A loop glycine just past the end of a helix marks the site studied here, on the NlpC/P60 domain of a probable endopeptidase, the NlpC homolog of Haemophilus influenzae. The binder is a 122-residue nanobody. All structures are modeled, and every effect on binding is a prediction drawn from them.

Target sequence: LMGDKALASVYNEWVGTRYRMGGTTKRGIDCSAFMQTTFSEVFGIELPRSTAEQRHLGRKINKSELKKGDLVFFRKNNHVGVYIGNNQFMHASTGQGVTISSLDEKYWARTYTQSRRIM

Starting nanobody: AVQLQASGGGFVQPGGSLRLSCAASGFTSSLFGVGWFRQAPGKEREFVSYIILKTGSTYYEDSVKGRFTISRDNSKNTVYLQMNSLRAEDTATYYCAARLKRRYGEEPKEYWGQGTQVTVSS

A model of the two together, with the target as the first chain:
């Protein structure tokens, strides 16, 4: 699917960037701003700025039907990442910065809220 | 608006090479990516190759992998398709198309160049 190589490229460029509430740059970025950066660079789509806006986009997708590029939400829709396959998602983590995490991990499985497909 | 000019087509024998160019002009600052498509008479237009201008990520239809290479110049306003090991089935009119960045919810905008003919024949 188009976008696979671009998702990897975005990760390689941004991995390790620190989390910063309200941040939009390599000096610090928050979860929804990282989705803006990712979708702009991978798909050419400018998402709205906030997680609160992003959680309403597109259509709801069952967890079992996730595909690369789907948005995944956690902590009652207050945290967002992008699914990259193999039960993994890319996001700006508050504790680790930009990283890849697993939906199988206890914390993320417990806090999972919903998924949305915008393409 | 973005204007695209495709060039570089021609007549070539099987096994030969051609290099197509797609020059973009106009409001290119919102340009997201450029791709090549081709259409043989009586057939539907098919995807050939695509490049995301900012990241340099490239994509190819299976039948052209290893033979065709898409690239961009430093300005990112010209995109090239190097076509090697050409075969008769590569005969087609080749079109370049540009996709622009868009806000979520907006209609996709694509701009198409006029085609350039590639003919591969003995």
């Amino acid at each position: 699917l188009m976008g696979d190589k671009a998702l990897a490229s975005v990760y390689n460029e941004w991995v390790g960037t620190r989390y910063r509430m309200g941040g939009t740059t390599k000096r610090g970025i928050d979860c929804s701003a990282f989705m803006q950066t990712t979708f702009s660079e991978v798909f050419g789509i400018e998402l709205p700025r906030s997680t609160a806006e992003q959680r309403h986009l597109g259509r709801k997708i069952n967890k079992s039907e996730l595909k690369k590029g789907d948005l995944v939400f956690f902590r009652k829709n207050n945290h967002v990442g992008v699914y990259i396959g193999n039960n993994q998602f890319m996001h700006a983590s508050t504790g680790q910065g930009v990283t890849i995490s697993s939906l199988d991990e206890k914390y993320w499985a417990r806090t999972y809220t919903q998924s949305r497909r915008i393409m | 608006a973005v204007q695209l000019q495709a060039s570089g087509g021609g007549f070539v024998q099987p096994g030969g090479s051609l290099r197509l160019s797609c020059a973009a002009s106009g409001f290119t600052s919102s340009l997201f990516g450029v791709g090549w498509f081709r259409q043989a008479p009586g057939k539907e237009r098919e995807f050939v190759s695509y490049i995301i201008l900012k990241t340099g990520s490239t994509y190819y239809e299976d039948s052209v992998k290893g033979r065709f290479t898409i690239s961009r110049d430093n300005s990112k306003n010209t995109v090239y398709l190097q076509m090697n090991s050409l075969r008769a089935e590569d005969t087609a009119t080749y079109y370049c198309a540009a996709r622009l960045k868009r806000r979520y919810g907006e209609e996709p905008k694509e701009y198409w160049g006029q085609g350039t003919q590639v003919t591969v024949s003995s």

Numbering is sequential along each chain and follows no antibody scheme. The glycine, target G44, initially contacts binder F32 in CDR1 and K101 and R102 in CDR3. CDR2 meets target E41 and the target's N-terminal segment. Each round makes swaps in the parent, the best nanobody so far.

Round 1 swaps K to Y at position 54, S to I at 57 and R to V at 102, and is predicted to leave the nanobody about as able to bind. Y54 trades a salt bridge with target E41 for a hydrogen bond, and I57 shifts from target A6 to K5 and S9. V102 loses contact with target I45 but keeps the backbone hydrogen bonds to G44 and E46, which do not involve its side chain. The parent stays.

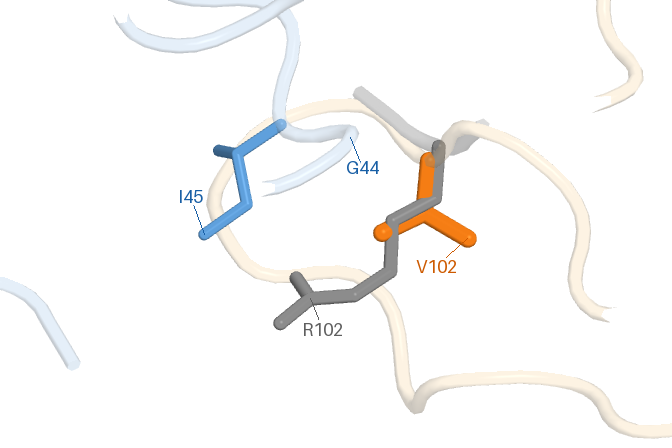
R to V at position 102 beside target G44 and I45, with the old side chain gray, the new one orange and target residues blue. Throughout, dashed lines are the polar contacts of just the one model drawn; only those that persist from model to model count as bonds in the text.

Round 2 swaps K to R at position 54 and S to T at 57, which appears to boost modeled binding slightly. R54 forms salt bridges with target E13 and E41, where lysine reaches only E41. T57, one methyl larger than serine, rests against target K5 as well as A6. Either could contribute, and both are carried forward.

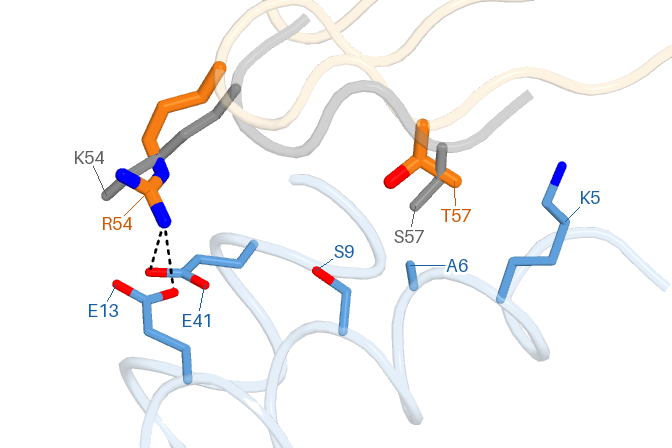
K to R at position 54 and S to T at 57, with target K5, A6, E13 and E41.

Round 3 swaps Y to V at position 104, and the computed effect is unfavorable. Valine keeps the backbone pairing with target E46 and the nonpolar contacts with L57 and I118, but loses the hydrogen bond to the target G58 backbone. Tyrosine's reach and hydroxyl probably matter here, and Y104 stays.

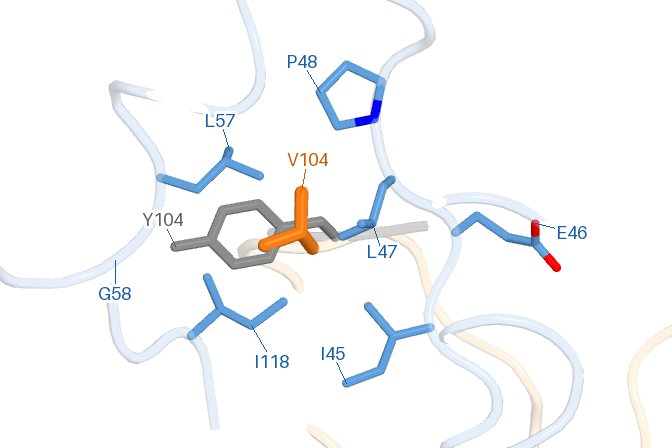
Y to V at position 104, with target E46, L57, G58 and I118.

Round 4 swaps T to G at position 58, which the calculations indicate disfavors the complex. The backbone hydrogen bond to target K5 survives, so that contact does not explain the loss. Glycine may make CDR2 too flexible, and the swap is dropped.

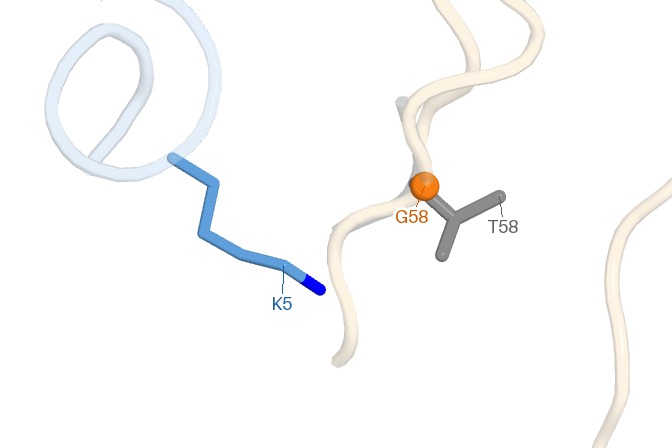
T to G at position 58, with target K5.

Round 5 swaps R to L at position 54, which likely diminishes binding according to the model. Leucine forfeits the salt bridges to target E13 and E41 and only grazes E41. A nonpolar side chain seems poorly matched to these carboxylates, so the parent keeps R54.

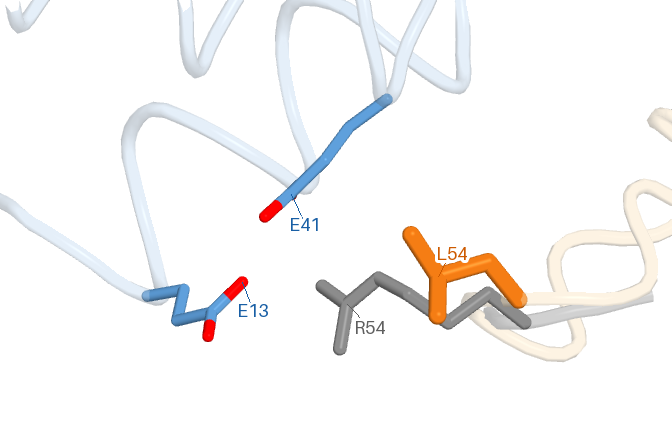
R to L at position 54, with target E13 and E41.

Round 6 swaps F to T at position 32, and the variant is predicted to be far less able to bind. The parent's ring lies across target E41, V42, F43 and G44, a surface that threonine is probably too small to cover. The variant cannot be placed reliably on the target, so its contacts are unknown. F32 stays.

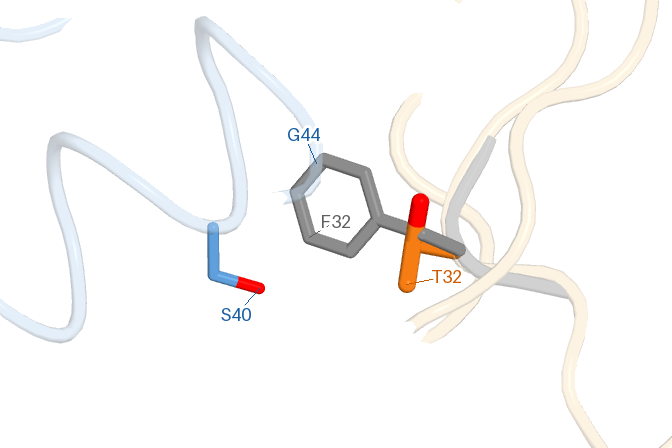
F to T at position 32 near target S40 and G44, with the old binder laid onto the new pose.

Round 7 swaps F to Y at position 32, which appears neutral in the model. The ring still covers target V42, F43 and G44, giving up E41 and adding a hydrogen bond to the V42 backbone. Set beside threonine, this suggests that the aromatic ring is the useful feature. The parent is unchanged.

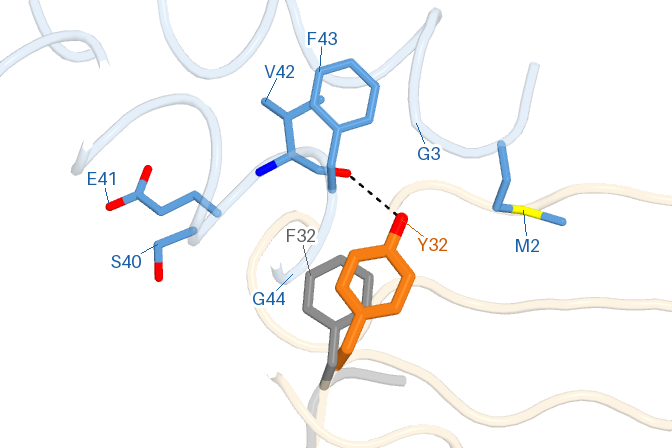
F to Y at position 32, with target E41, V42, F43 and G44.

Round 8 swaps F to Q at position 32 and Y to W at 104, with a strongly unfavorable computed effect. No dependable pose emerges, and both are discarded. Removing the ring at 32 is a plausible cause given round 6, but the effect of W104 cannot be separated.

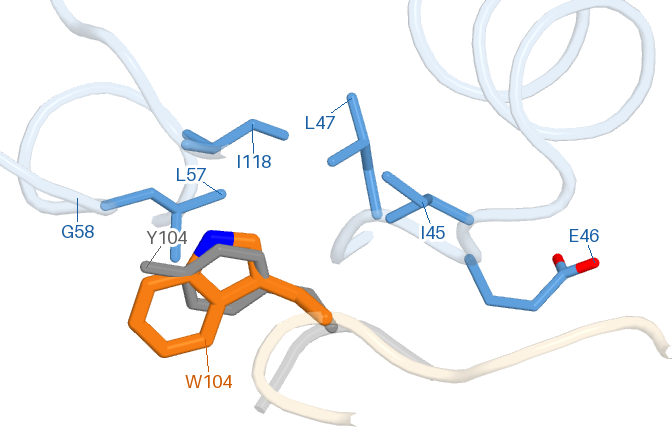
Y to W at position 104, with target E46, L57, G58 and I118.

Round 9 swaps I to V at position 52 and K to R at 101, for a slight predicted loss in binding. I52 brushes target A6, E41 and V42, whereas the shorter valine brushes only E41. K101 only skims target G44, while R101 hydrogen bonds to the side chain and backbone of target S40. The pair is not adopted.

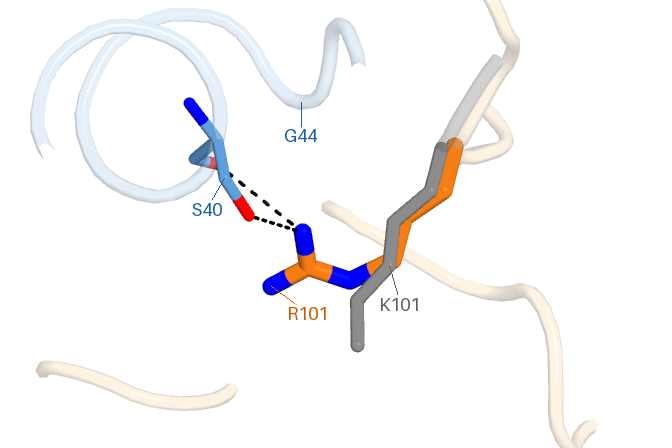
K to R at position 101, with target S40 and G44.

Round 10 swaps K to R at position 101 alone, and the calculations indicate that this favors the complex. The same hydrogen bonds to target S40 form, consistent with arginine's several donor groups. The comparison points to V52 as the liability in round 9, perhaps through looser packing. R101 joins the parent.

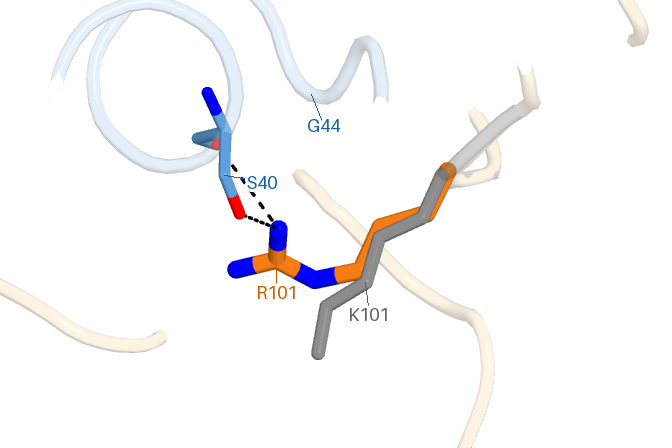
K to R at position 101 as a single swap, with target S40 and G44.

Round 11 swaps V to I at position 34, Y to F at 50 and T to S at 55, likely with little effect on modeled binding. Position 34 has no stable target contact either way. F50 sits more loosely on target M2, S55 trades a glancing contact with target E41 for one with S9, and binder R103 loses its salt bridge to target E46. None is kept.

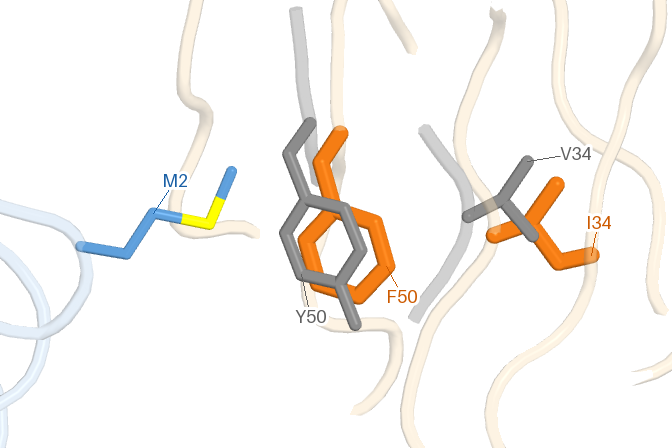
Y to F at position 50 and V to I at 34, with target M2.

Round 12 swaps L to I at position 31, and the nanobody is expected to bind about as well as before. Neither isomer holds a lasting contact with the target, and the parent stays.

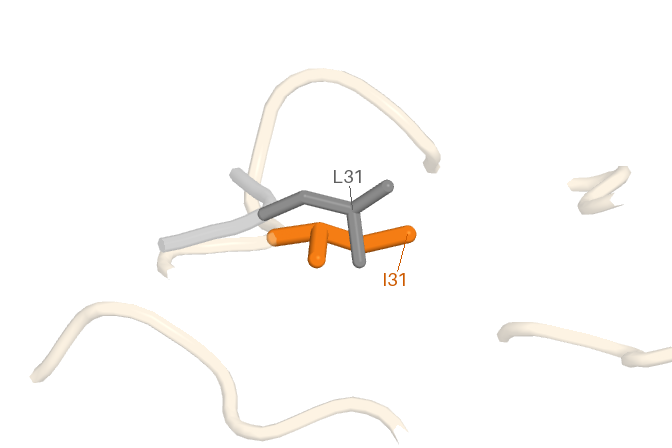
L to I at position 31, with no target residue close enough to draw.

Round 13 swaps V to I at position 34 and Y to F at 50, which appears neutral for computed binding. Binder F47, F50 and Y59 all move from target M2 to L1, possibly exchanging one nonpolar partner for a comparable one. Neither swap is retained.

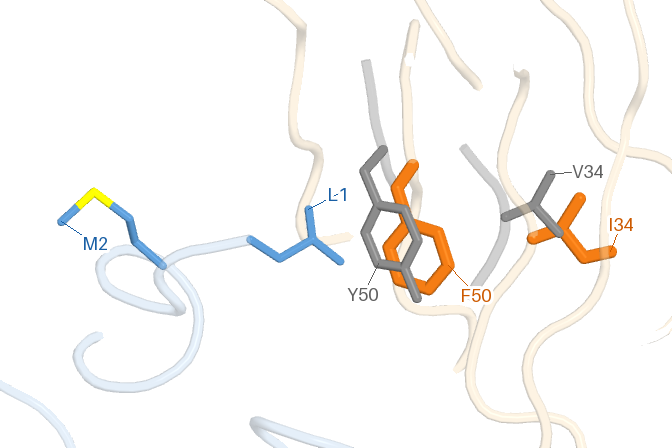
Y to F at position 50 and V to I at 34, with target L1 and M2.

Round 14 swaps I to A at position 52, R to A at 54 and R to Y at 103, and the predicted effect is strongly unfavorable. The swaps shrink residue 52 and remove the charges that pair R54 with target E41 and R103 with target E46. Any of these could matter, but the variant has no trustworthy pose to examine and is set aside.

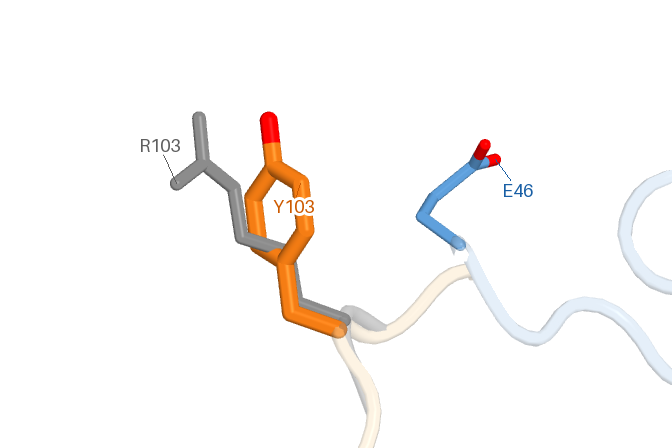
R to Y at position 103, with target E46.

Round 15 swaps L to I at position 31, Y to F at 50 and T to S at 55, for a predicted gain in binding. F50 lies against target M2 as tyrosine does, and neither I31 nor S55 contacts the target steadily. The contacts do not explain the gain, and each swap has already appeared in a neutral variant. The three enter the parent together.

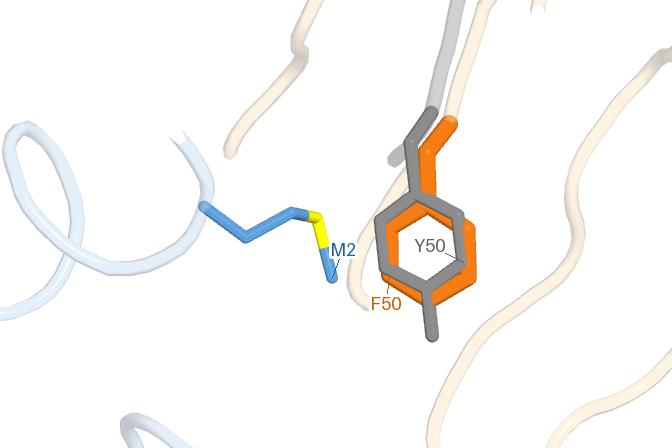
Y to F at position 50, with target M2.

Round 16 swaps R to N at position 101, which the calculations indicate is roughly neutral. Asparagine loses the hydrogen bonds to target S40 and only grazes G44. Binder R54 picks up a hydrogen bond to target S40, which may compensate. The parent keeps R101.

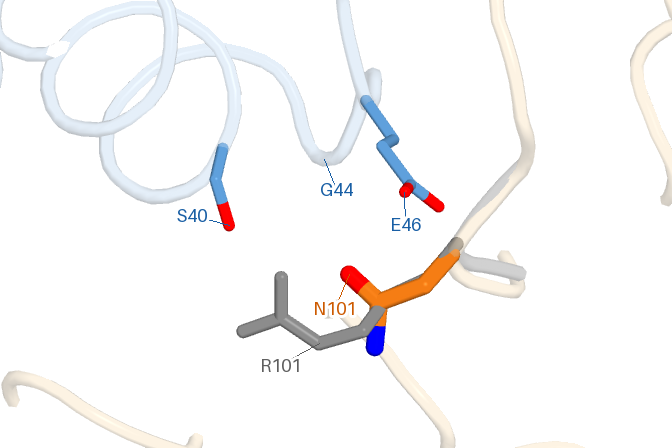
R to N at position 101, with target S40, G44 and E46.

Round 17 swaps T to Y at position 57, which likely diminishes binding according to the model. Tyrosine adds contact with target S9 and a hydrogen bond to the target K5 backbone. However, binder T58 and Y59 lose their hydrogen bonds to target K5 and G3, and binder K65 comes near the likewise positive target K5. The bulky ring may disturb its neighbors, and T57 stays.

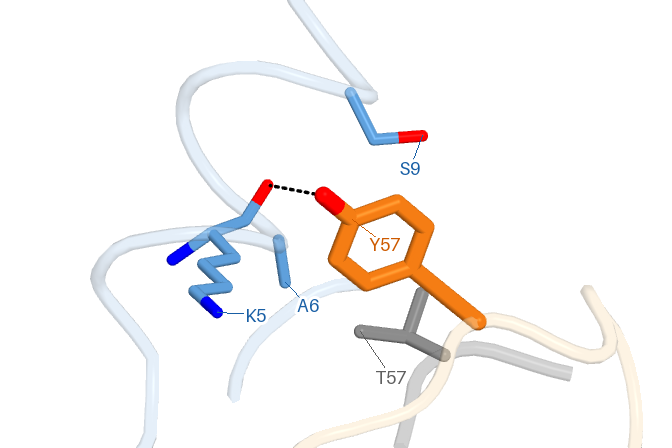
T to Y at position 57, with target K5, A6 and S9.

The best design overall is that of round 15, which carries I31, F50, R54, S55, T57 and R101. Its interface is modeled with confidence, and it is predicted to bind far better than the starting nanobody.

Final nanobody: AVQLQASGGGFVQPGGSLRLSCAASGFTSSIFGVGWFRQAPGKEREFVSFIILRSGTTYYEDSVKGRFTISRDNSKNTVYLQMNSLRAEDTATYYCAARLRRRYGEEPKEYWGQGTQVTVSS

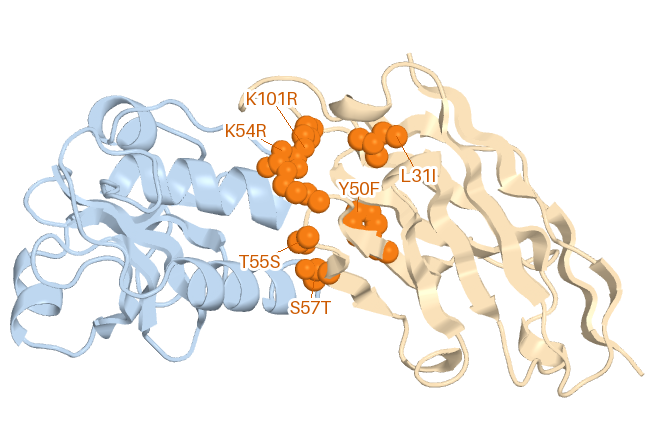
The final complex, with the target pale blue, the binder pale orange and side chains that differ from the start as orange spheres.

For this target, the predictions favor an aromatic ring, F or Y, at binder position 32 over target V42 to G44. In CDR3 they favor backbone pairing of residues 102 and 104 with the target's G44 to E46 stretch, with Y104 reaching target L57, G58 and I118. Near target S40, R is preferred to K at binder position 101, although N is tolerated.

Along the target's N-terminal segment, the favored binder has a compact T57, retains T58, and sets the rings of F50 and Y59 against target M2. F50 shows a benefit only in company with I31 and S55. The predictions also favor I at position 52 and R at 54, although the salt bridges of R54 are not among the final model's contacts. They argue against losing the ring at 32, shortening 52 or 104 to valine, and placing leucine at 54, glycine at 58 or tyrosine at 57.